# Substitutions in a nanobody against the anti-sigma F factor antagonist

The starting design is a 115-residue nanobody set against a mostly helical face of the anti-sigma F factor antagonist from Clostridiaceae. All structures and binding outcomes here are computational estimates, and none has been measured.

Target: MRLNLKTINKTLVITVFGDIDHHSSDEMRERIDRFIDNHSIRNIIFDFTNVNFMDSAGIGVIIGRYRKVSDMDGKVAIVNSRLHVKKLLEISGVHKIVGMYEEMDTAITEM

Starting nanobody: QVQLVESGGGLVQAGGSLRLSCAASGFTDDIVVIYWYRQAPGKEREWVAAIDTLLGSTEYADSVKGRFTISRDNAKNTVYLQMNSLKPEDTAVYYCYVRTPSAYWGQGTQVTVSA

Computed backbone of the complex, before any changes:
Amino acid sequence: MRLNLKTINKTLVITVFGDIDHHSSDEMRERIDRFIDNHSIRNIIFDFTNVNFMDSAGIGVIIGRYRKVSDMDGKVAIVNSRLHVKKLLEISGVHKIVGMYEEMDTAITEM
Amino acid sequence: QVQLVESGGGLVQAGGSLRLSCAASGFTDDIVVIYWYRQAPGKEREWVAAIDTLLGSTEYADSVKGRFTISRDNAKNTVYLQMNSLKPEDTAVYYCYVRTPSAYWGQGTQVTVSA
């Protein structure tokens, strides 16, 4: 699993390459939290274009980061999830509290 | 009428255990995530733990990881916080915080850990 972390204004864009499981989720938590601690971040976009598999550990990463930005009245969005990942997000109910978009430009406009 | 009722707080010696409960009722939307927060006197409210209510995915603050366990009993529509190896710094009012698309806070339950 590989991460690319980039800001657009106060929005953190997290691009994930590979699988999100218990092992990779620990690295995600550590790197994302360190980045947020060192930058002025209000919103988060998870770009799941290159995520082929995600288990319930990925839901934990999302709800934990949702909490962090919610303390600042920020938003979380998820972009371009494949069908399997989209179904997991729906089963978890997370789709009701984060934005879900087909395109990055739409997600950025909604922030 | 939405209600969140925390219970299970009390006085306990350091090293002891408590189990907090958060009973949810009156919700018309599905509850997505339940968080536990705590607030010590004169301090800002701090996040403790989270659970996704449908899948059971959990998250913990570093200060409680390995000592606290969040869980849900679907039959009772209740979320628990099992707190083990308690320390005086765990002394606080503990709140449940519920996310549907809206946000709801409980009234809180006091936990006091004596040295």

Residues are numbered sequentially along each chain, without an antibody numbering scheme. The nanobody's CDR1, CDR2 and two framework aromatics lie along the target helix that includes I59, I63 and R67. CDR1 and CDR2 also reach the target's I91 to I97 stretch, while CDR3 meets its Y66.

Each candidate is built on the best design so far, called the template, and compared with it. Substitutions always refer to the nanobody.

## R99K/P101R

In CDR3, R99 hydrogen-bonds to the target's Y66 and rests against it, while P101 only grazes the target's K96 and I97. Does R99K/P101R show enhanced affinity over the template?

No, predicted affinity is diminished, and no reliable bound arrangement emerges. Lysine may not reproduce arginine's contact with Y66, or the new arginine may be repelled by K96. The two effects cannot be separated.

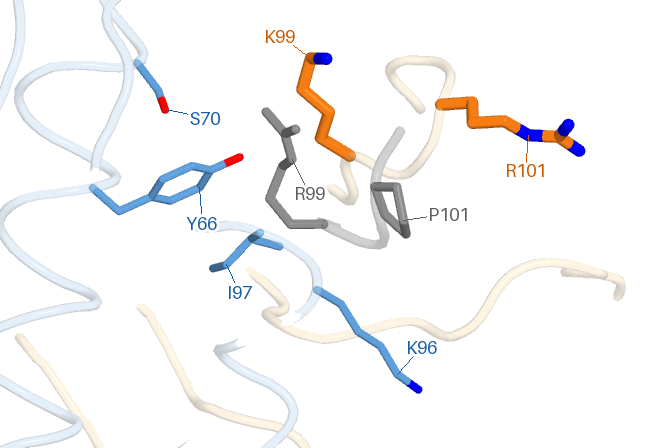
R99K/P101R near the target's Y66, K96 and I97, with old side chains gray, new ones orange and target residues blue. Here and below, any dashes link polar atoms that lie close in one sampled model; the text goes by what most predictions agree on, which may be fewer bonds.

## V32H/T58D

V32 in CDR1 nestles against the target's G93, K96 and I97, and T58 in CDR2 brushes its R29 and G60. Is V32H/T58D likely to harm binding?

Yes, the predicted harm is large, and the complex becomes uncertain. Histidine may be too bulky and polar for valine's niche, though the aspartate could also be responsible.

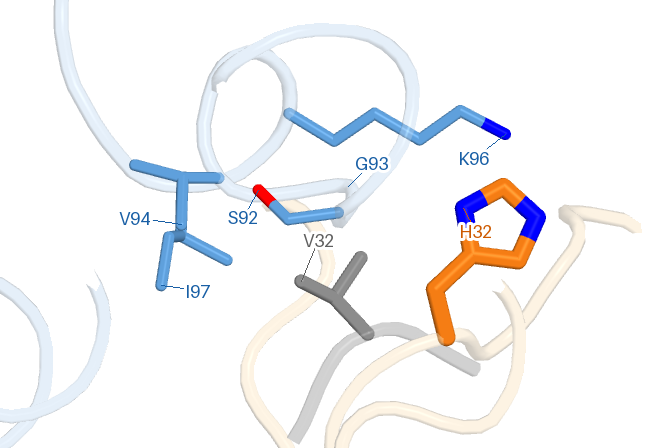
V32H beside the target's G93, K96 and I97.

## L54S

L54 in CDR2 leans on the target's I91 and S92. Is the L54S candidate a tighter or a looser binder than the template?

Looser, by prediction, with no dependable placement on the target. Serine gives up most of leucine's nonpolar surface, and in this version of the loop nothing seems to compensate.

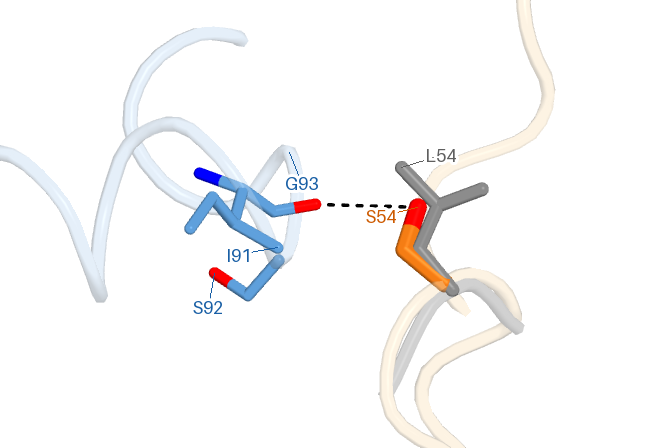
L54S next to the target's I91, S92 and G93.

## E59L

E59 in CDR2 forms salt bridges with the target's R29 and R65, hydrogen-bonds to the backbone of V61, and lies against G60 and G64. Would E59L be a step backward?

Yes, computed binding worsens sharply, and the nanobody has no clear docking position. Leucine has comparable bulk but can neither pair with arginines nor accept a hydrogen bond, which probably explains the loss.

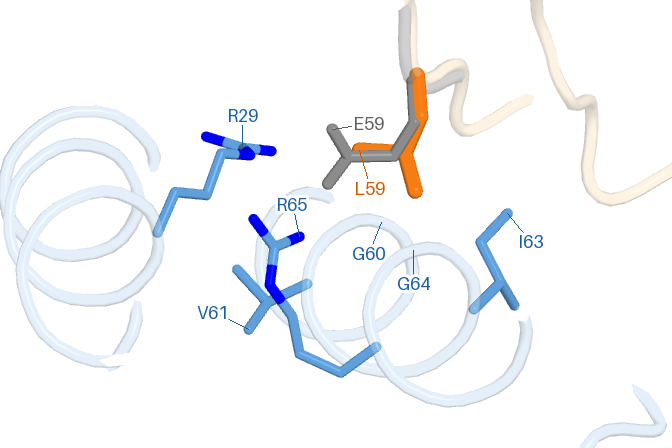
E59L laid onto the template's pose, among the target's R29, G60, G64 and R65.

## E59K

Lysine keeps a long, charged side chain where E59 bridges the target's R29 and R65. Could E59K give the nanobody a tighter hold?

No, the modelled hold is far looser, and no trustworthy complex forms. A positive charge beside two arginines would replace attraction with repulsion.

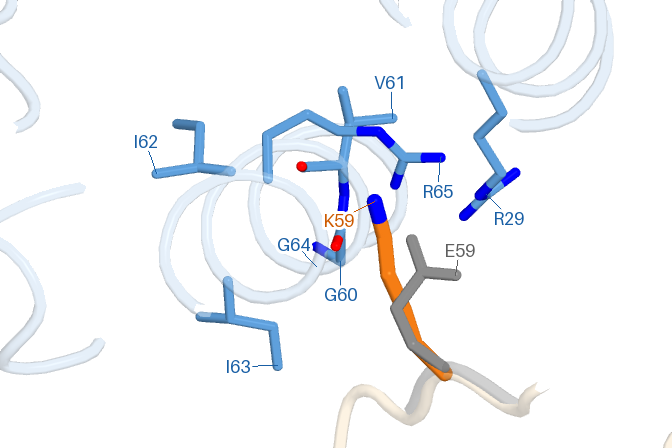
E59K overlaid on the template's pose, near the target's R29, V61 and R65.

## L55V

L55 in CDR2 touches the target's L88, I91 and S92. Is the L55V candidate worse at binding than the template?

No, it is predicted to be better, and it becomes the template. Valine keeps I91 and S92 and trades L88 for the target's I59. The shorter, branched side chain may let the loop settle closer to the I59 helix while staying nonpolar.

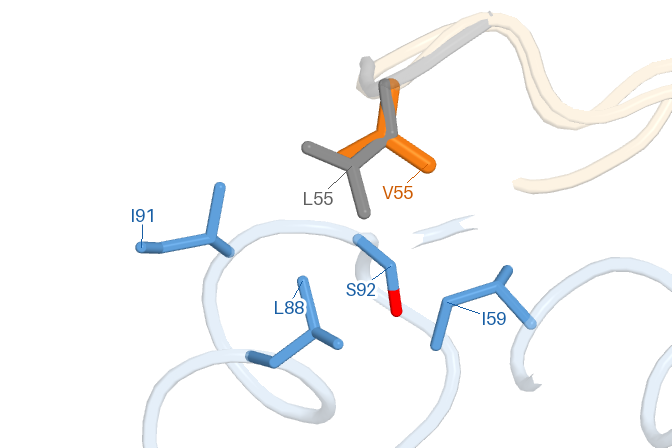
L55V among the target's I59, L88, I91 and S92.

## Y35R

Y35 in CDR1 hydrogen-bonds to the backbone of the target's I63 and lies against R67. Does Y35R show enhanced affinity over the template?

No, computed affinity is greatly diminished, and the binding mode is unresolved. Arginine removes the aromatic ring and brings a like charge toward R67, both plausible penalties.

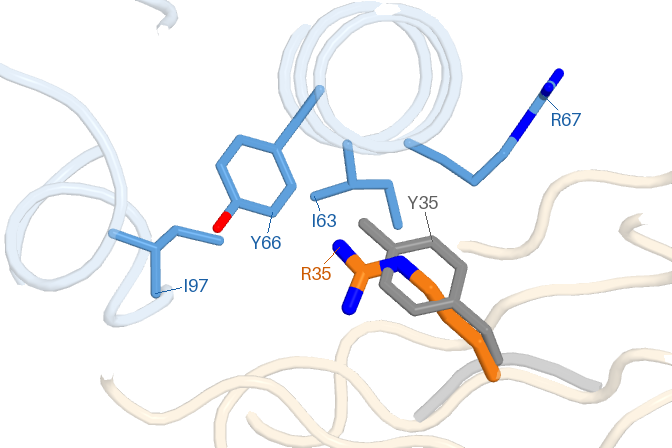
Y35R placed on the template's pose, by the target's I63, Y66 and R67.

## L54M/E59Q

In the current template L54 contacts just the target's S92, and E59 still pairs with its R29 and R65. Is L54M/E59Q likely to harm binding?

Yes, severe harm is predicted, with no convincing bound structure. Glutamine keeps glutamate's shape but lacks its charge. That fits the other results at position 59, although methionine's share is unknown.

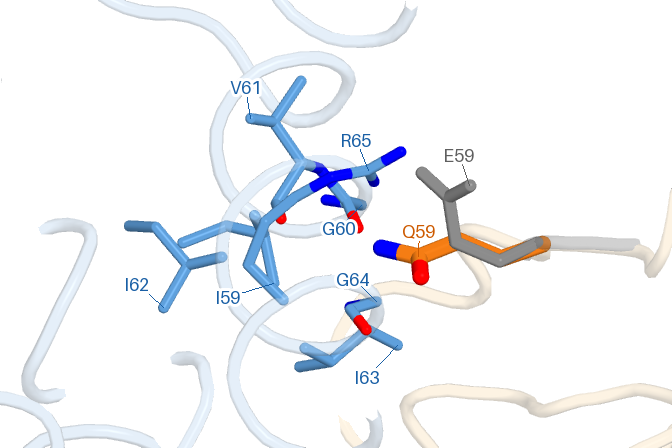
E59Q superimposed on the template's pose, near the target's G60, V61, G64 and R65.

## L54S on the L55V template

Serine again replaces L54, which now sits beside V55 and rests on the target's S92. Is this L54S candidate a tighter or a looser binder than the template?

Much looser in the prediction, again without a settled position. Shortening the neighbor at 55 apparently does not make up for losing leucine's bulk.

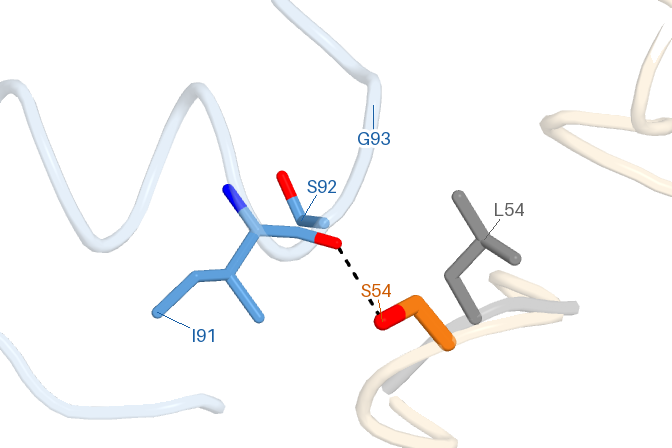
L54S alongside the target's I91, S92 and G93.

## Y35F

Phenylalanine keeps the ring of Y35, which lies against the target's R67, but drops the hydroxyl that bonds to the I63 backbone. Would Y35F be a step backward?

No, it is a predicted step forward and joins the template. F35 contacts the target's I63, Y66 and R67, and the nanobody's D52 now reaches I63 too. Without the hydroxyl, the ring may seat itself better, outweighing the lost hydrogen bond.

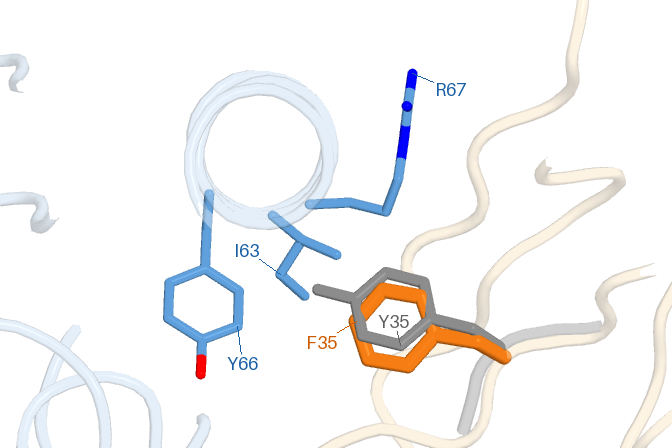
Y35F against the target's I63, Y66 and R67.

## D52N

D52 in CDR2 sits against the target's I59, I63 and S92, with no salt bridge. Could D52N give the nanobody a tighter hold?

No, the expected hold is looser. Asparagine keeps both isoleucines and hydrogen-bonds to the S92 backbone, while the nanobody's V32 picks up the target's I97. These contacts do not explain the decline, but removing the charge is evidently not enough to help.

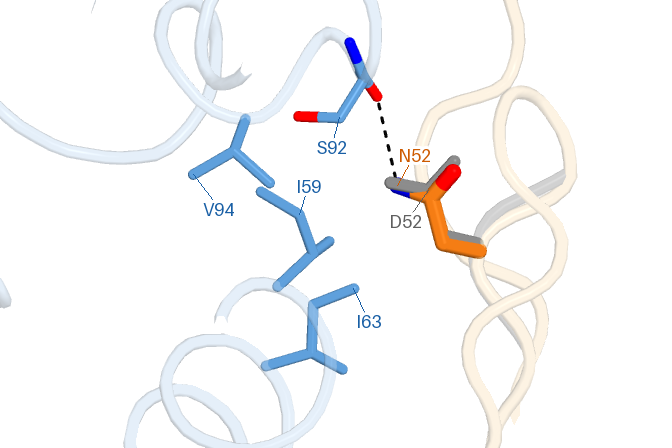
D52N near the target's I59, I63 and S92.

## D52V/L54S

Two CDR2 residues change together: D52, beside the target's I59, I63 and S92, and L54, also against S92. Is the D52V/L54S candidate worse at binding than the template?

No, it is computed to be better, and both substitutions are carried forward. V52 lies against I59 and I63, and S54 hydrogen-bonds to the backbone of I91 and S92. The nanobody's V32 gains I97, while V55 loses I91 and E59 loses its bond to V61.

Valine suits two isoleucines and may position the loop so that serine's hydroxyl finds partners. L54S alone fared poorly in earlier templates, so context seems to matter, but D52V is not tested alone and the gain belongs to the pair.

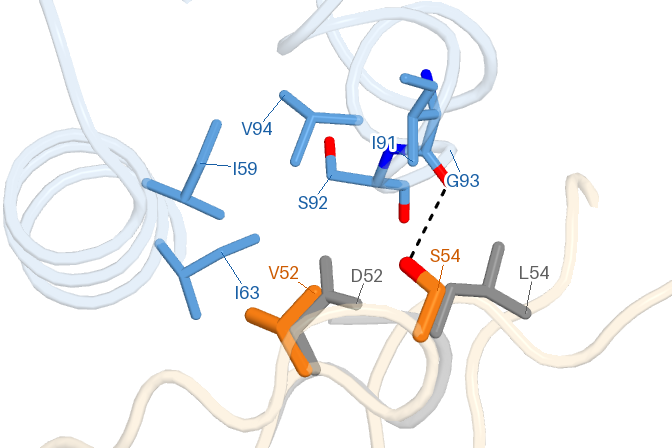
D52V/L54S with the target's I59, I63, I91 and S92.

## P101D

P101 in CDR3 now rests against the target's K96. Does P101D show enhanced affinity over the template?

No, modelled affinity is diminished. Aspartate makes no lasting target contact, despite the nearby lysine. The nanobody's V32 loses I97, although E59 regains its bond to the target's V61. Proline's compact, rigid ring may serve here better than a complementary charge.

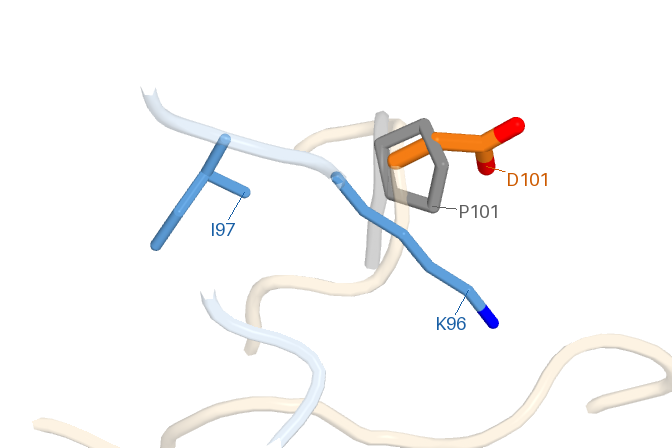
P101D near the target's K96 and I97.

## D30A

D30 in CDR1 forms a salt bridge with the target's K96 in the starting design, but only skims it in the current template. Is D30A likely to harm binding?

No, it is predicted to be neutral, and the template keeps D30. Alanine makes similarly faint contact with K96, suggesting that this charge now contributes little.

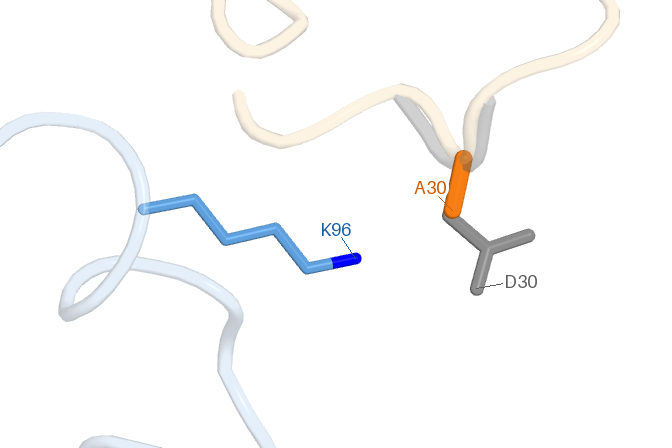
D30A beside the target's K96.

## S57Y/P101V

S57 in CDR2 hydrogen-bonds to the backbone of the target's S56 and touches I59, while P101 meets its K96. Is the S57Y/P101V candidate a tighter or a looser binder than the template?

Far looser, as computed. Y57 bonds to the target's R29 and touches S56, A57 and G60, and V101 retains K96. However, the bond to S56 disappears, as do the nanobody's F35 contact with Y66, Y37 bond to D71 and E59 contact with G60. The large ring may shift the whole nanobody, though valine could contribute.

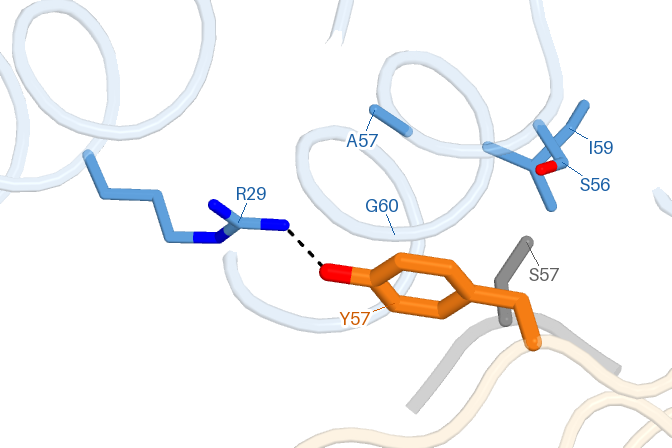
S57Y among the target's R29, S56, A57 and G60.

## V32T

V32 fits against the target's G93, K96 and I97, and threonine swaps one of its methyl groups for a hydroxyl. Would V32T be a step backward?

Yes, predicted binding worsens. T32 hydrogen-bonds to the G93 backbone but loses K96 and I97. Small gains elsewhere, V52 with the target's S92 and E59 with its V61, do not compensate. The niche appears to prefer a fully nonpolar side chain.

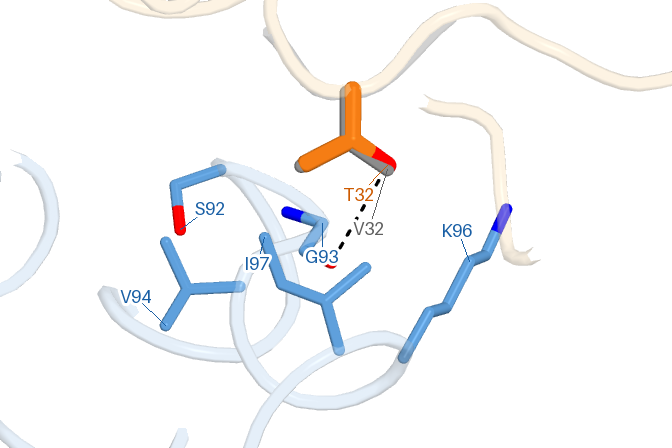
V32T by the target's G93, K96 and I97.

## F35L

The ring of F35 spans the target's I63, Y66 and R67. Could F35L give the nanobody a tighter hold?

No, the computed hold is looser. Leucine keeps only R67. Being hydrophobic seems insufficient here, probably because it takes a broad, flat ring to reach all three residues.

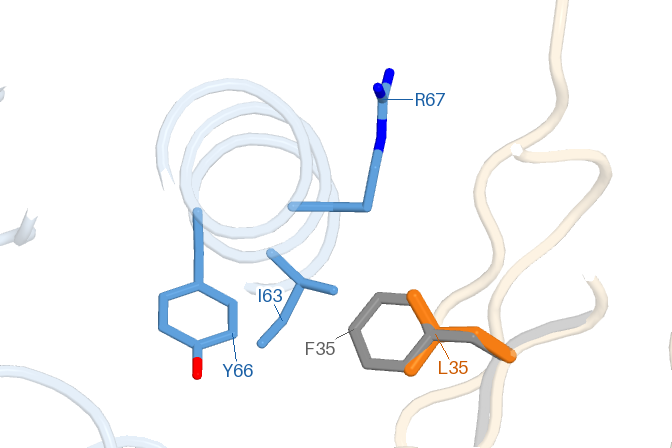
F35L facing the target's I63, Y66 and R67.

## S57F

This time S57, with its bond to the target's S56 backbone and its contact with I59, changes alone. Is the S57F candidate worse at binding than the template?

Yes, it is predicted to be much worse. F57 touches the target's S56, A57 and G60 but cannot keep the hydrogen bond. The nanobody's V52, V55 and R99 add contacts with S92, I91 and Y66, respectively, yet F35 loses Y66, Y37 loses D71 and V52 loses I63. As with tyrosine, the ring seems to pry distant contacts apart.

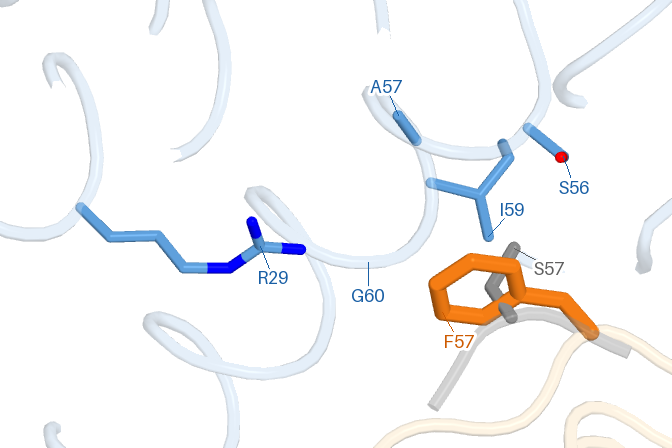
S57F next to the target's S56, A57, I59 and G60.

## What this target wants from a binder

The best design is Y35F/D52V/L54S/L55V, with a confidently modelled interface and far better predicted binding than the start.

Final nanobody: QVQLVESGGGLVQAGGSLRLSCAASGFTDDIVVIFWYRQAPGKEREWVAAIVTSVGSTEYADSVKGRFTISRDNAKNTVYLQMNSLKPEDTAVYYCYVRTPSAYWGQGTQVTVSA

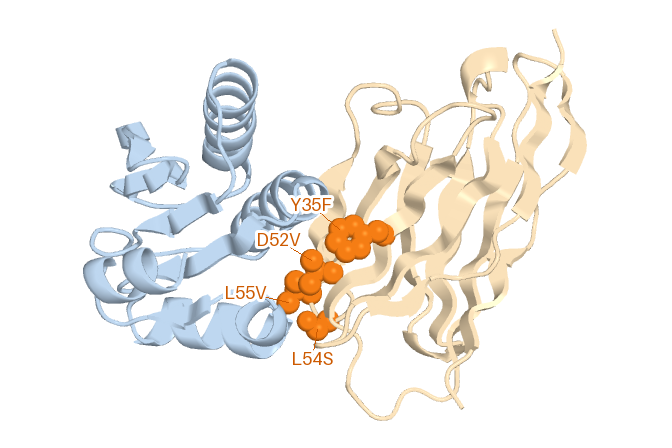
The final complex, with the target pale blue, the nanobody pale orange and side chains that differ from the start as orange spheres.

The predictions favor compact nonpolar side chains on the target's hydrophobic surface: valine at nanobody positions 52 and 55 around the target's I59, and at 32 against G93, K96 and I97. Position 35 does best with phenylalanine across the target's I63, Y66 and R67. The nanobody's V33, Y37 and W47 also contact this helix, but are untested.

Among polar residues, the predictions favor glutamate at 59 to pair with the target's R29 and R65, and a small serine at 57 to bond to its backbone. Serine at 54 is favored only in the design that also carries V52. CDR3 is best left with R99 and P101 on this evidence, while the charge at 30 appears dispensable.

They argue against losing the negative charge at 59, aromatic bulk at 57, polarity at 32, and arginine or leucine at 35. An added hydrogen bond is no guarantee of better predicted binding, particularly when it costs nonpolar contact or disturbs the fit elsewhere.